# A nanobody against a Microcystis IS607 family transposase

The starting design is a 121-residue nanobody (VHH) that the model cannot place on its target with any confidence. That target is an IS607 family transposase from Microcystis, possibly just one domain of it. All structures and outcomes here are computed rather than measured, so statements about binding are predictions.

Target sequence: MNARYKPGEFAKKINRSIGTLRIWDKNGKLPAHRLPSGHRYYTEEDYYKALSLEQPQIQKKTVIYARVSSAKQKQDLIRQIEALERFCLARGYIIDEVIEEIGGGLNYTRPQFLRLMAMIENQQIGILVIAFKDRLCRFGFEYFEHFLKSHEGKLIVANTQT

Starting nanobody: EVQLVESGGGLVQPGGSLRLSCAASGSSDGFFIYAWYRQAPGKGRELVAGIDNGGSTGYADSVKGRFTISRDNAKNTLYLQMNSLRPEDTAVYYCAFLDFIPGAPRIDIYWGQGTLVTVSS

Modelled complex:
């Protein structure tokens, strides 16, 4: 019987992150197998291949993501970024990139949001800083926070909301 | 596969009330959102209200205070109570299920057939 491991199971088995597996799949060092449904899996043979692979060396960025829903709110976007820059400075975070976007929080196909998700998937983000939870998305904040954490990142929400 | 069946649409006078229902089949083990969207003639589909699997709700500004989303977990049924209806609320209302896929930043959206709400004097 050939064991088939889901990506999460396999990551635990080899003591690596899911993000590492995605990097290896993309760069061809350990391509994932796919079921007819499209779901990824790994095999016992992949386990022995993975033991010989080095951890990818990725410099992680501190990134600000700022968003408003319409172009009429451009001044609010500027204020959001300035506040986040001050927040980061006060805490000694060196900002590597500011990503700004005009688009609705329920539009999960927003271009800069998709770019941000790709950066997270590639483990390029060590710290993501946002003003409020709803600046990232209207619903599903915990889903994206978990996705970031599973890809070696930390999410910081500068302002509390209850 | 998730299937959604809306009911409760109709013609109502301004200031009136209407309650939409959405019977859902299927489930998700992860995070998901039930939502009501609407589409007026010549316009794009817009969010009206959403409720996540933990019971947290959100509303479009245009309907806050007038519309209430709720969910009966036992019956797997989503409701939209619409009060103080206005002509601009006229639209086809769609029930939606947003399934947040584990392990990837992907959201699969399942739509109902829609139910027409007309607010006219």
């Amino acid at each position: 019987m050939n064991a088939r491991y889901k990506p999460g199971e396999f990551a635990k088995k080899i003591n690596r992150s899911i993000g590492t597996l995605r990097i290896w799949d993309k760069n061809g060092k350990l391509p994932a197998h796919r079921l007819p449904s499209g779901h990824r899996y790994y095999t016992e043979e992949d386990y022995y291949k993975a033991l010989s692979l080095e951890q990818p060396q990725i410099q992680k960025k501190t990134v600000i993501y700022a968003r408003v829903s319409s172009a009429k709110q451009k001044q609010d976007l500027i204020r959001q970024i300035e506040a986040l820059e001050r927040f980061c400075l006060a805490r000694g975070y060196i900002i590597d990139e500011v990503i700004e976007e005009i688009g609705g929080g329920l539009n999960y196909t927003r271009p800069q949001f998709l770019r941000l998700m790709a950066m997270i998937e590639n483990q390029q983000i060590g710290i993501l800083v946002i003003a409020f939870k709803d600046r990232l998305c209207r619903f599903g904040f915990e889903y994206f926070e978990h996705f970031l954490k599973s890809h070696e990142g930390k999410l910081i929400v500068a302002n509390t909301q209850t | 596969e998730v299937q959604l069946v809306e009911s409760g649409g109709g013609l109502v006078q301004p200031g009136g009330s209407l309650r939409l229902s959405c019977a859902a089949s299927g489930s998700s083990d992860g995070f998901f959102i039930y939502a009501w969207y609407r589409q007026a003639p010549g316009k794009g589909r817009e969010l009206v209200a959403g409720i996540d699997n933990g019971g947290s709700t959100g509303y479009a500004d245009s309907v806050k205070g007038r519309f209430t989303i709720s969910r009966d977990n036992a019956k797997n049924t989503l409701y939209l109570q619409m009060n103080s209806l206005r002509p601009e609320d006229t639209a086809v209302y769609y029930c939606a299920f947003l399934d947040f896929i584990p392990g990837a930043p992907r959201i699969d959206i399942y739509w109902g057939q829609g139910t027409l709400v007309t607010v006219s004097s």

Residues are numbered sequentially along each chain, without an antibody numbering scheme. Each step makes substitutions in the baseline, the best design so far, and is compared with it.

## Across the CDR loops

Step 1. What happens when the starting nanobody takes G58E + A104G, in CDR2 and CDR3 respectively?

Result: The pair is predicted to be advantageous and becomes the baseline. The binder now has a defined pose, in which E58 forms a salt bridge with target R138 and lies against target F139, while the G104 backbone hydrogen-bonds to target Y143. Glutamate offers both a charge that complements arginine and methylene groups that can rest on a ring. Glycine may let CDR3 bend in a way alanine resists. Since they arrive together, neither can take the credit alone.

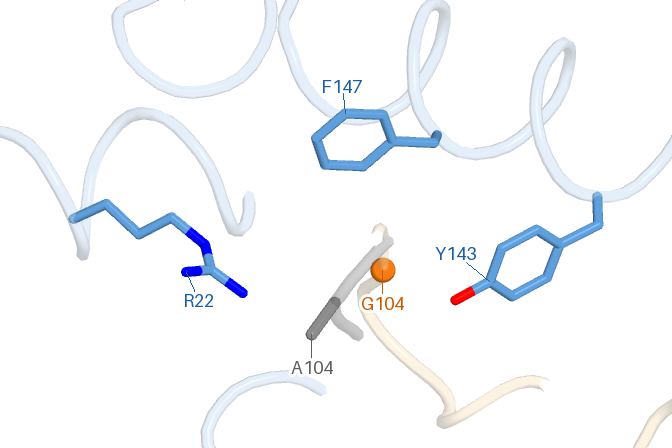
A104G beside target R22, Y143 and F147, with the old side chain in gray, the new one in orange and target residues in blue. Only one of the repeated predictions is pictured each time, with dashes for its possible hydrogen bonds; the text follows the consensus of the predictions, so the two can differ.

Step 2. How does the design fare with F31A in CDR1?

Result: It scores far below the baseline. Binder F31 rests on target G140, whereas the alanine variant has no reliable placement. Glycine leaves its backbone exposed for a flat ring to cover, and a methyl group probably cannot span the same surface.

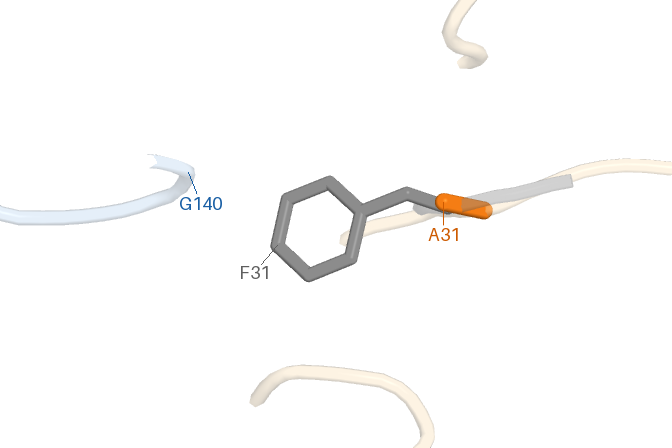
F31A near target G140, with the variant laid onto the earlier design's pose.

Step 3. What is the effect of Y59E + G103T, in CDR2 and CDR3?

Result: The predicted effect is negative, and the pose becomes uncertain. In the baseline, binder Y59 has no lasting contact with the target, and the G103 backbone hydrogen-bonds to target R22. A β-branched threonine could restrict the loop, or losing the tyrosine could disturb the nanobody itself. This step cannot separate those explanations.

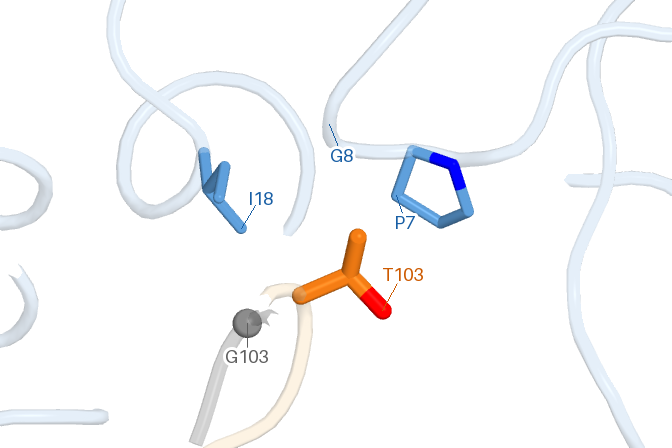
G103T with target P7, G8 and I18.

## CDR2 and the middle of CDR3

Step 4. Does S56N in CDR2 change the prediction?

Result: The substitution is predicted to be tolerated, with no real gain, so serine stays. Both side chains only graze target F139. The position seems to lie at the edge of the interface, where one small polar residue can replace another.

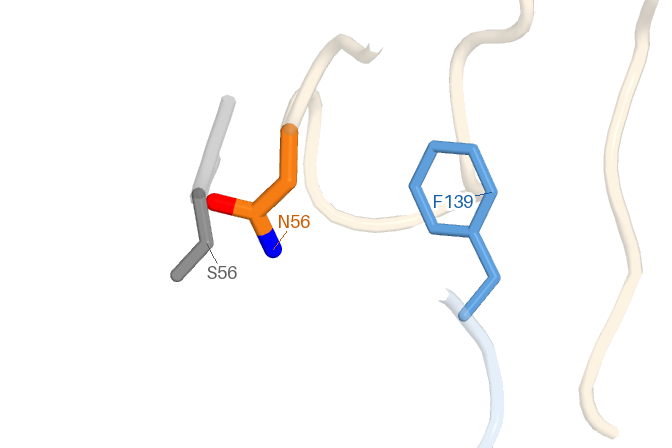
S56N beside target F139.

Step 5. What follows from I101V + G104Q, both in CDR3?

Result: This pair is expected to hurt badly. Binder I101 and G104 each hydrogen-bond to target Y143 through the backbone, and the variant no longer settles on the target. Backbone bonds still depend on side chains, which influence a loop's shape. Valine removes a little nonpolar bulk and glutamine removes glycine's freedom, and either could be responsible.

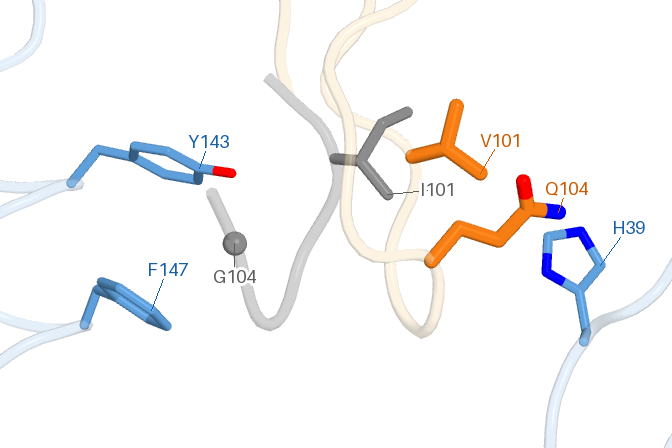
I101V + G104Q near target H39, Y143 and F147, with the variant laid onto the earlier design's pose.

Step 6. What does G50E do in CDR2?

Result: It is strongly disfavored by the calculation. Binder G50 just brushes target F139, and with glutamate the model finds no convincing arrangement. A likely reason is that a long, charged side chain is forced into a tight, largely nonpolar space.

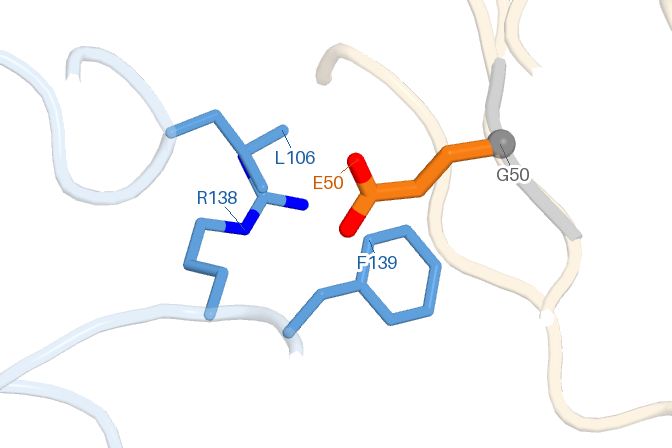
G50E near target L106, R138 and F139, with the variant laid onto the earlier design's pose.

Step 7. How does E58A + G104S, in CDR2 and CDR3, compare with the baseline?

Result: The variant scores far below it and loses its defined pose. Alanine cannot reproduce the salt bridge from binder E58 to target R138 and offers less surface to target F139. Serine may also alter the bend that brings binder position 104 to target Y143. The outcome agrees with step 1, but again leaves the contributions of these positions entangled.

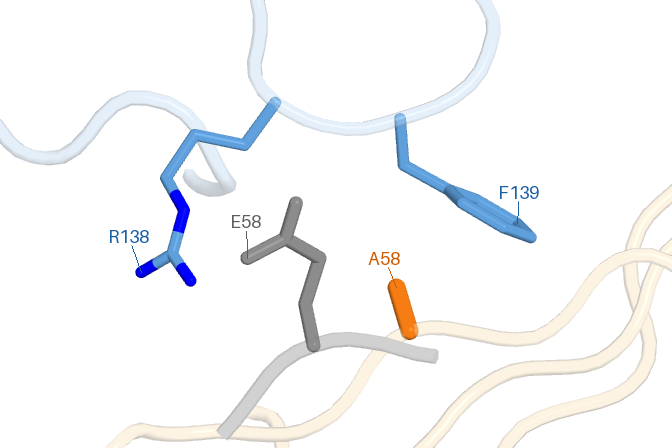
E58A with target R138 and F139.

## The CDR2 face and CDR1

Step 8. What is the outcome of G50A in CDR2?

Result: Alanine is expected to help, and it joins the baseline. Glycine has only a glancing contact with target F139, while A50 lightly touches both that ring and target L106. Together with step 6, this suggests a small hydrophobic gap that accepts a methyl group but not a long, charged side chain. Alanine may also steady the local backbone.

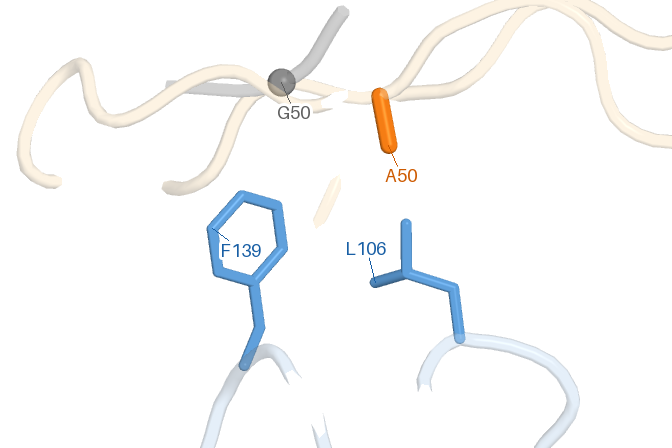
G50A with target L106 and F139.

Step 9. What comes of D52E, also in CDR2?

Result: The predicted effect is positive, and E52 is carried forward. The binder residue lies against target F139 both before and after, and binder E58 now also packs against target R138. The charge is unchanged, so the extra methylene plausibly improves the fit and lets CDR2 settle more closely.

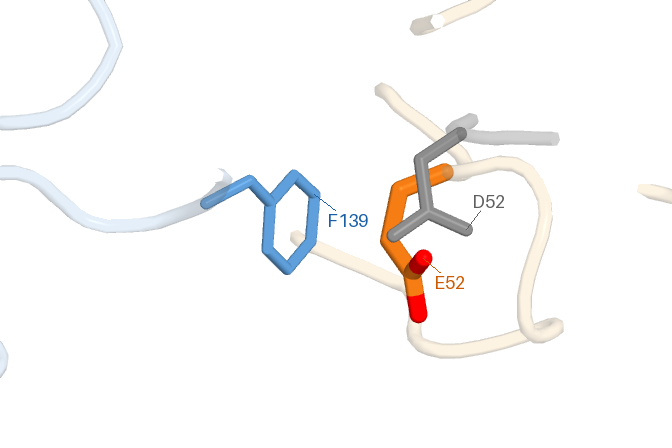
D52E beside target F139.

Step 10. Does D29S + S56N, in CDR1 and CDR2, make a difference?

Result: The pair scores level with the baseline and is not kept. Binder position 29 makes no consistent target contact as either aspartate or serine. Position 56 now sits more fully against target F139 than in step 4, yet asparagine again does about as well as serine.

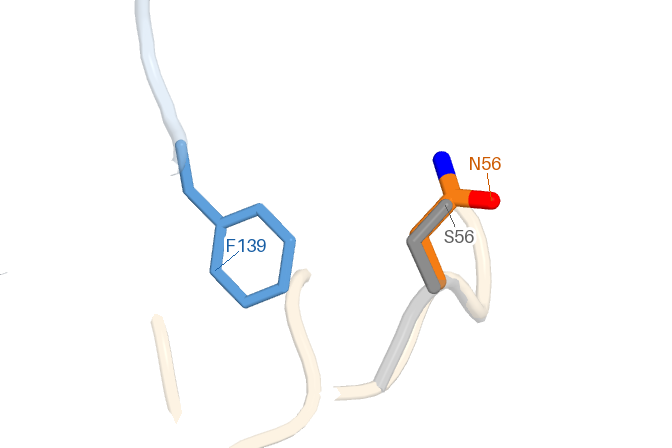
S56N next to target F139.

## CDR3 and CDR1

Step 11. How does the calculation treat D29S + I109Y, in CDR1 and late CDR3?

Result: It favors the pair, and both substitutions enter the baseline. Binder position 29 still has no steady partner. Binder I109 has none either, but the larger tyrosine reaches just far enough to skim target Y108 and T109. Because D29S brings no gain in step 10, the tyrosine is the likelier contributor, although it is never tested alone and its contacts are light.

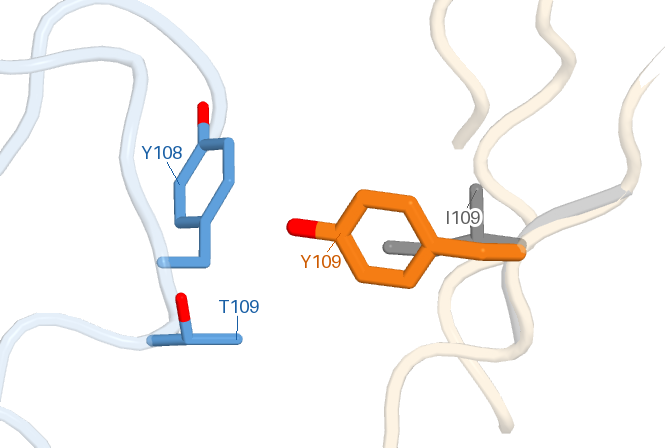
I109Y with target Y108 and T109.

Step 12. What happens with G104P in CDR3?

Result: Proline is predicted to be damaging, so glycine remains. The backbone hydrogen bond from binder position 104 to target Y143 survives, so that contact does not explain the drop. Proline's ring sharply limits backbone angles and may strain a loop that glycine accommodates easily.

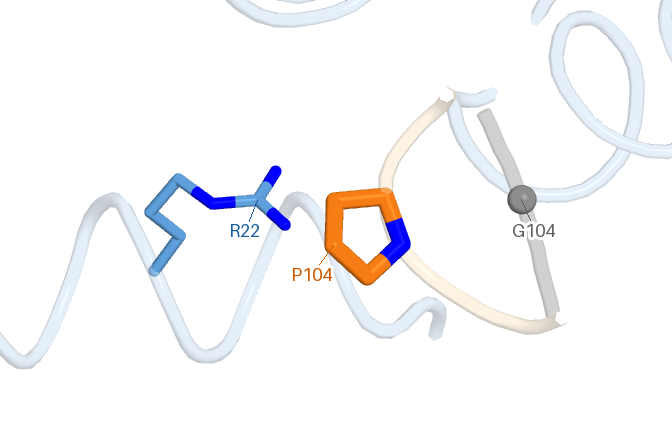
G104P near target R22, with the old binder laid onto the new pose.

Step 13. Where does I33T + G104T, in CDR1 and CDR3, leave the design?

Result: It falls far below the baseline, with no dependable pose. Binder I33 normally nestles against target Y108 and F139, and threonine puts a smaller, more polar group beside those rings. At binder position 104, a branched side chain replaces the glycine whose backbone bonds to target Y143. Both are plausible liabilities, and their shares are unknown.

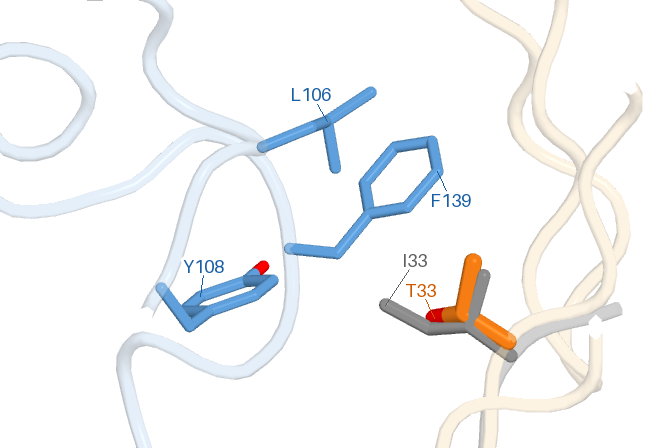
I33T with target L106, Y108 and F139.

Step 14. What is the effect of G104N + I107V, both in CDR3?

Result: The combination is disfavored and set aside. Binder N104 keeps the backbone bond to target Y143, and V107 meets target Y108 as isoleucine does. Elsewhere, binder P105 gains contact with target E121 and binder Y109 hydrogen-bonds to the backbone of target Y108, but binder R106 loses its backbone bond to target Y143. The loop appears to shift, and the new contacts may not repay that loss or valine's smaller surface.

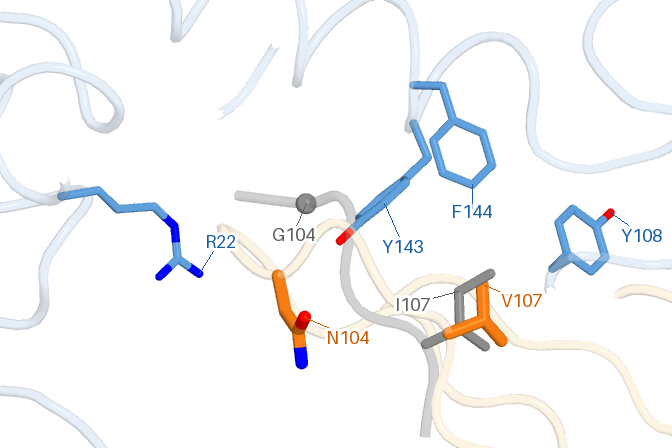
G104N + I107V with target R22, Y108, Y143 and F144, with the old binder laid onto the new pose.

Step 15. How does F31Y in CDR1 fare?

Result: Tyrosine is predicted to be tolerated without a clear benefit, so F31 stays. Either ring covers target F139 and G140, and tyrosine adds a hydrogen bond to the G140 backbone. That bond may only offset the cost of taking a hydroxyl out of water. Alongside step 2, this points to the ring as the important feature.

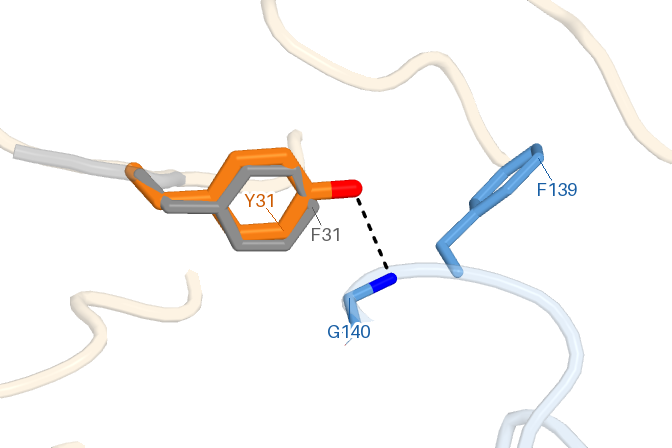
F31Y with target F139 and G140.

## The whole interface

The best design comes from step 11 and carries D29S + G50A + D52E + G58E + A104G + I109Y. It scores far above the starting nanobody, and its modelled interface is confident.

Final nanobody: EVQLVESGGGLVQPGGSLRLSCAASGSSSGFFIYAWYRQAPGKGRELVAAIENGGSTEYADSVKGRFTISRDNAKNTLYLQMNSLRPEDTAVYYCAFLDFIPGGPRIDYYWGQGTLVTVSS

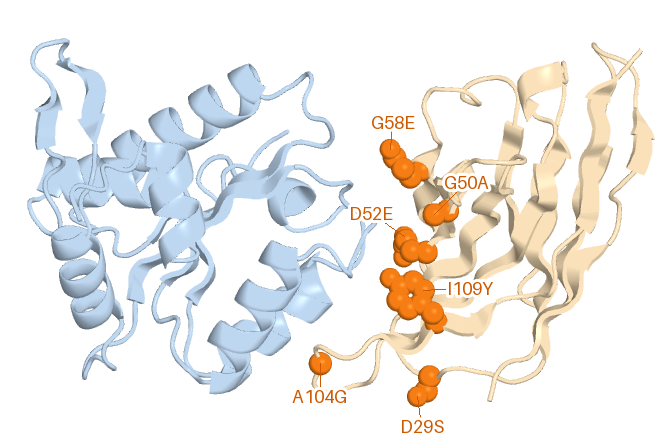
The final complex, with the target in pale blue, the binder in pale orange and the side chains that differ from the start as orange spheres.

The predictions favor a binder that covers the target's nonpolar loop residues L106, Y108 and F139. Around target F139, that means an aromatic ring at binder position 31, a small alanine at 50 and glutamate in preference to aspartate at 52, while serine or asparagine serves at 56. Binder E58 supplies the complementary charge for target R138. Binder I33, L98, F100 and I107 provide hydrophobic contact with target Y108, and framework L47 meets target L106, although none of these is tested alone.

On the target's helical surface, binder F100 reaches Y143 and F144, and binder P105 rests on M117 and F147. Target Y143 engages the backbone of binder I101, G104 and R106, so the shape of CDR3 probably matters greatly. Glycine is the favored choice at 104: every variant replacing it scores lower, though only proline is tested by itself. Tyrosine at binder position 109 may add a useful peripheral contact.

The calculations argue against removing the ring at binder position 31, putting a long, charged side chain at 50 or stiffening 104 with proline. More tentatively, they discourage giving up the glycine at 103, the hydrophobic side chain at 33 or the acid at 58.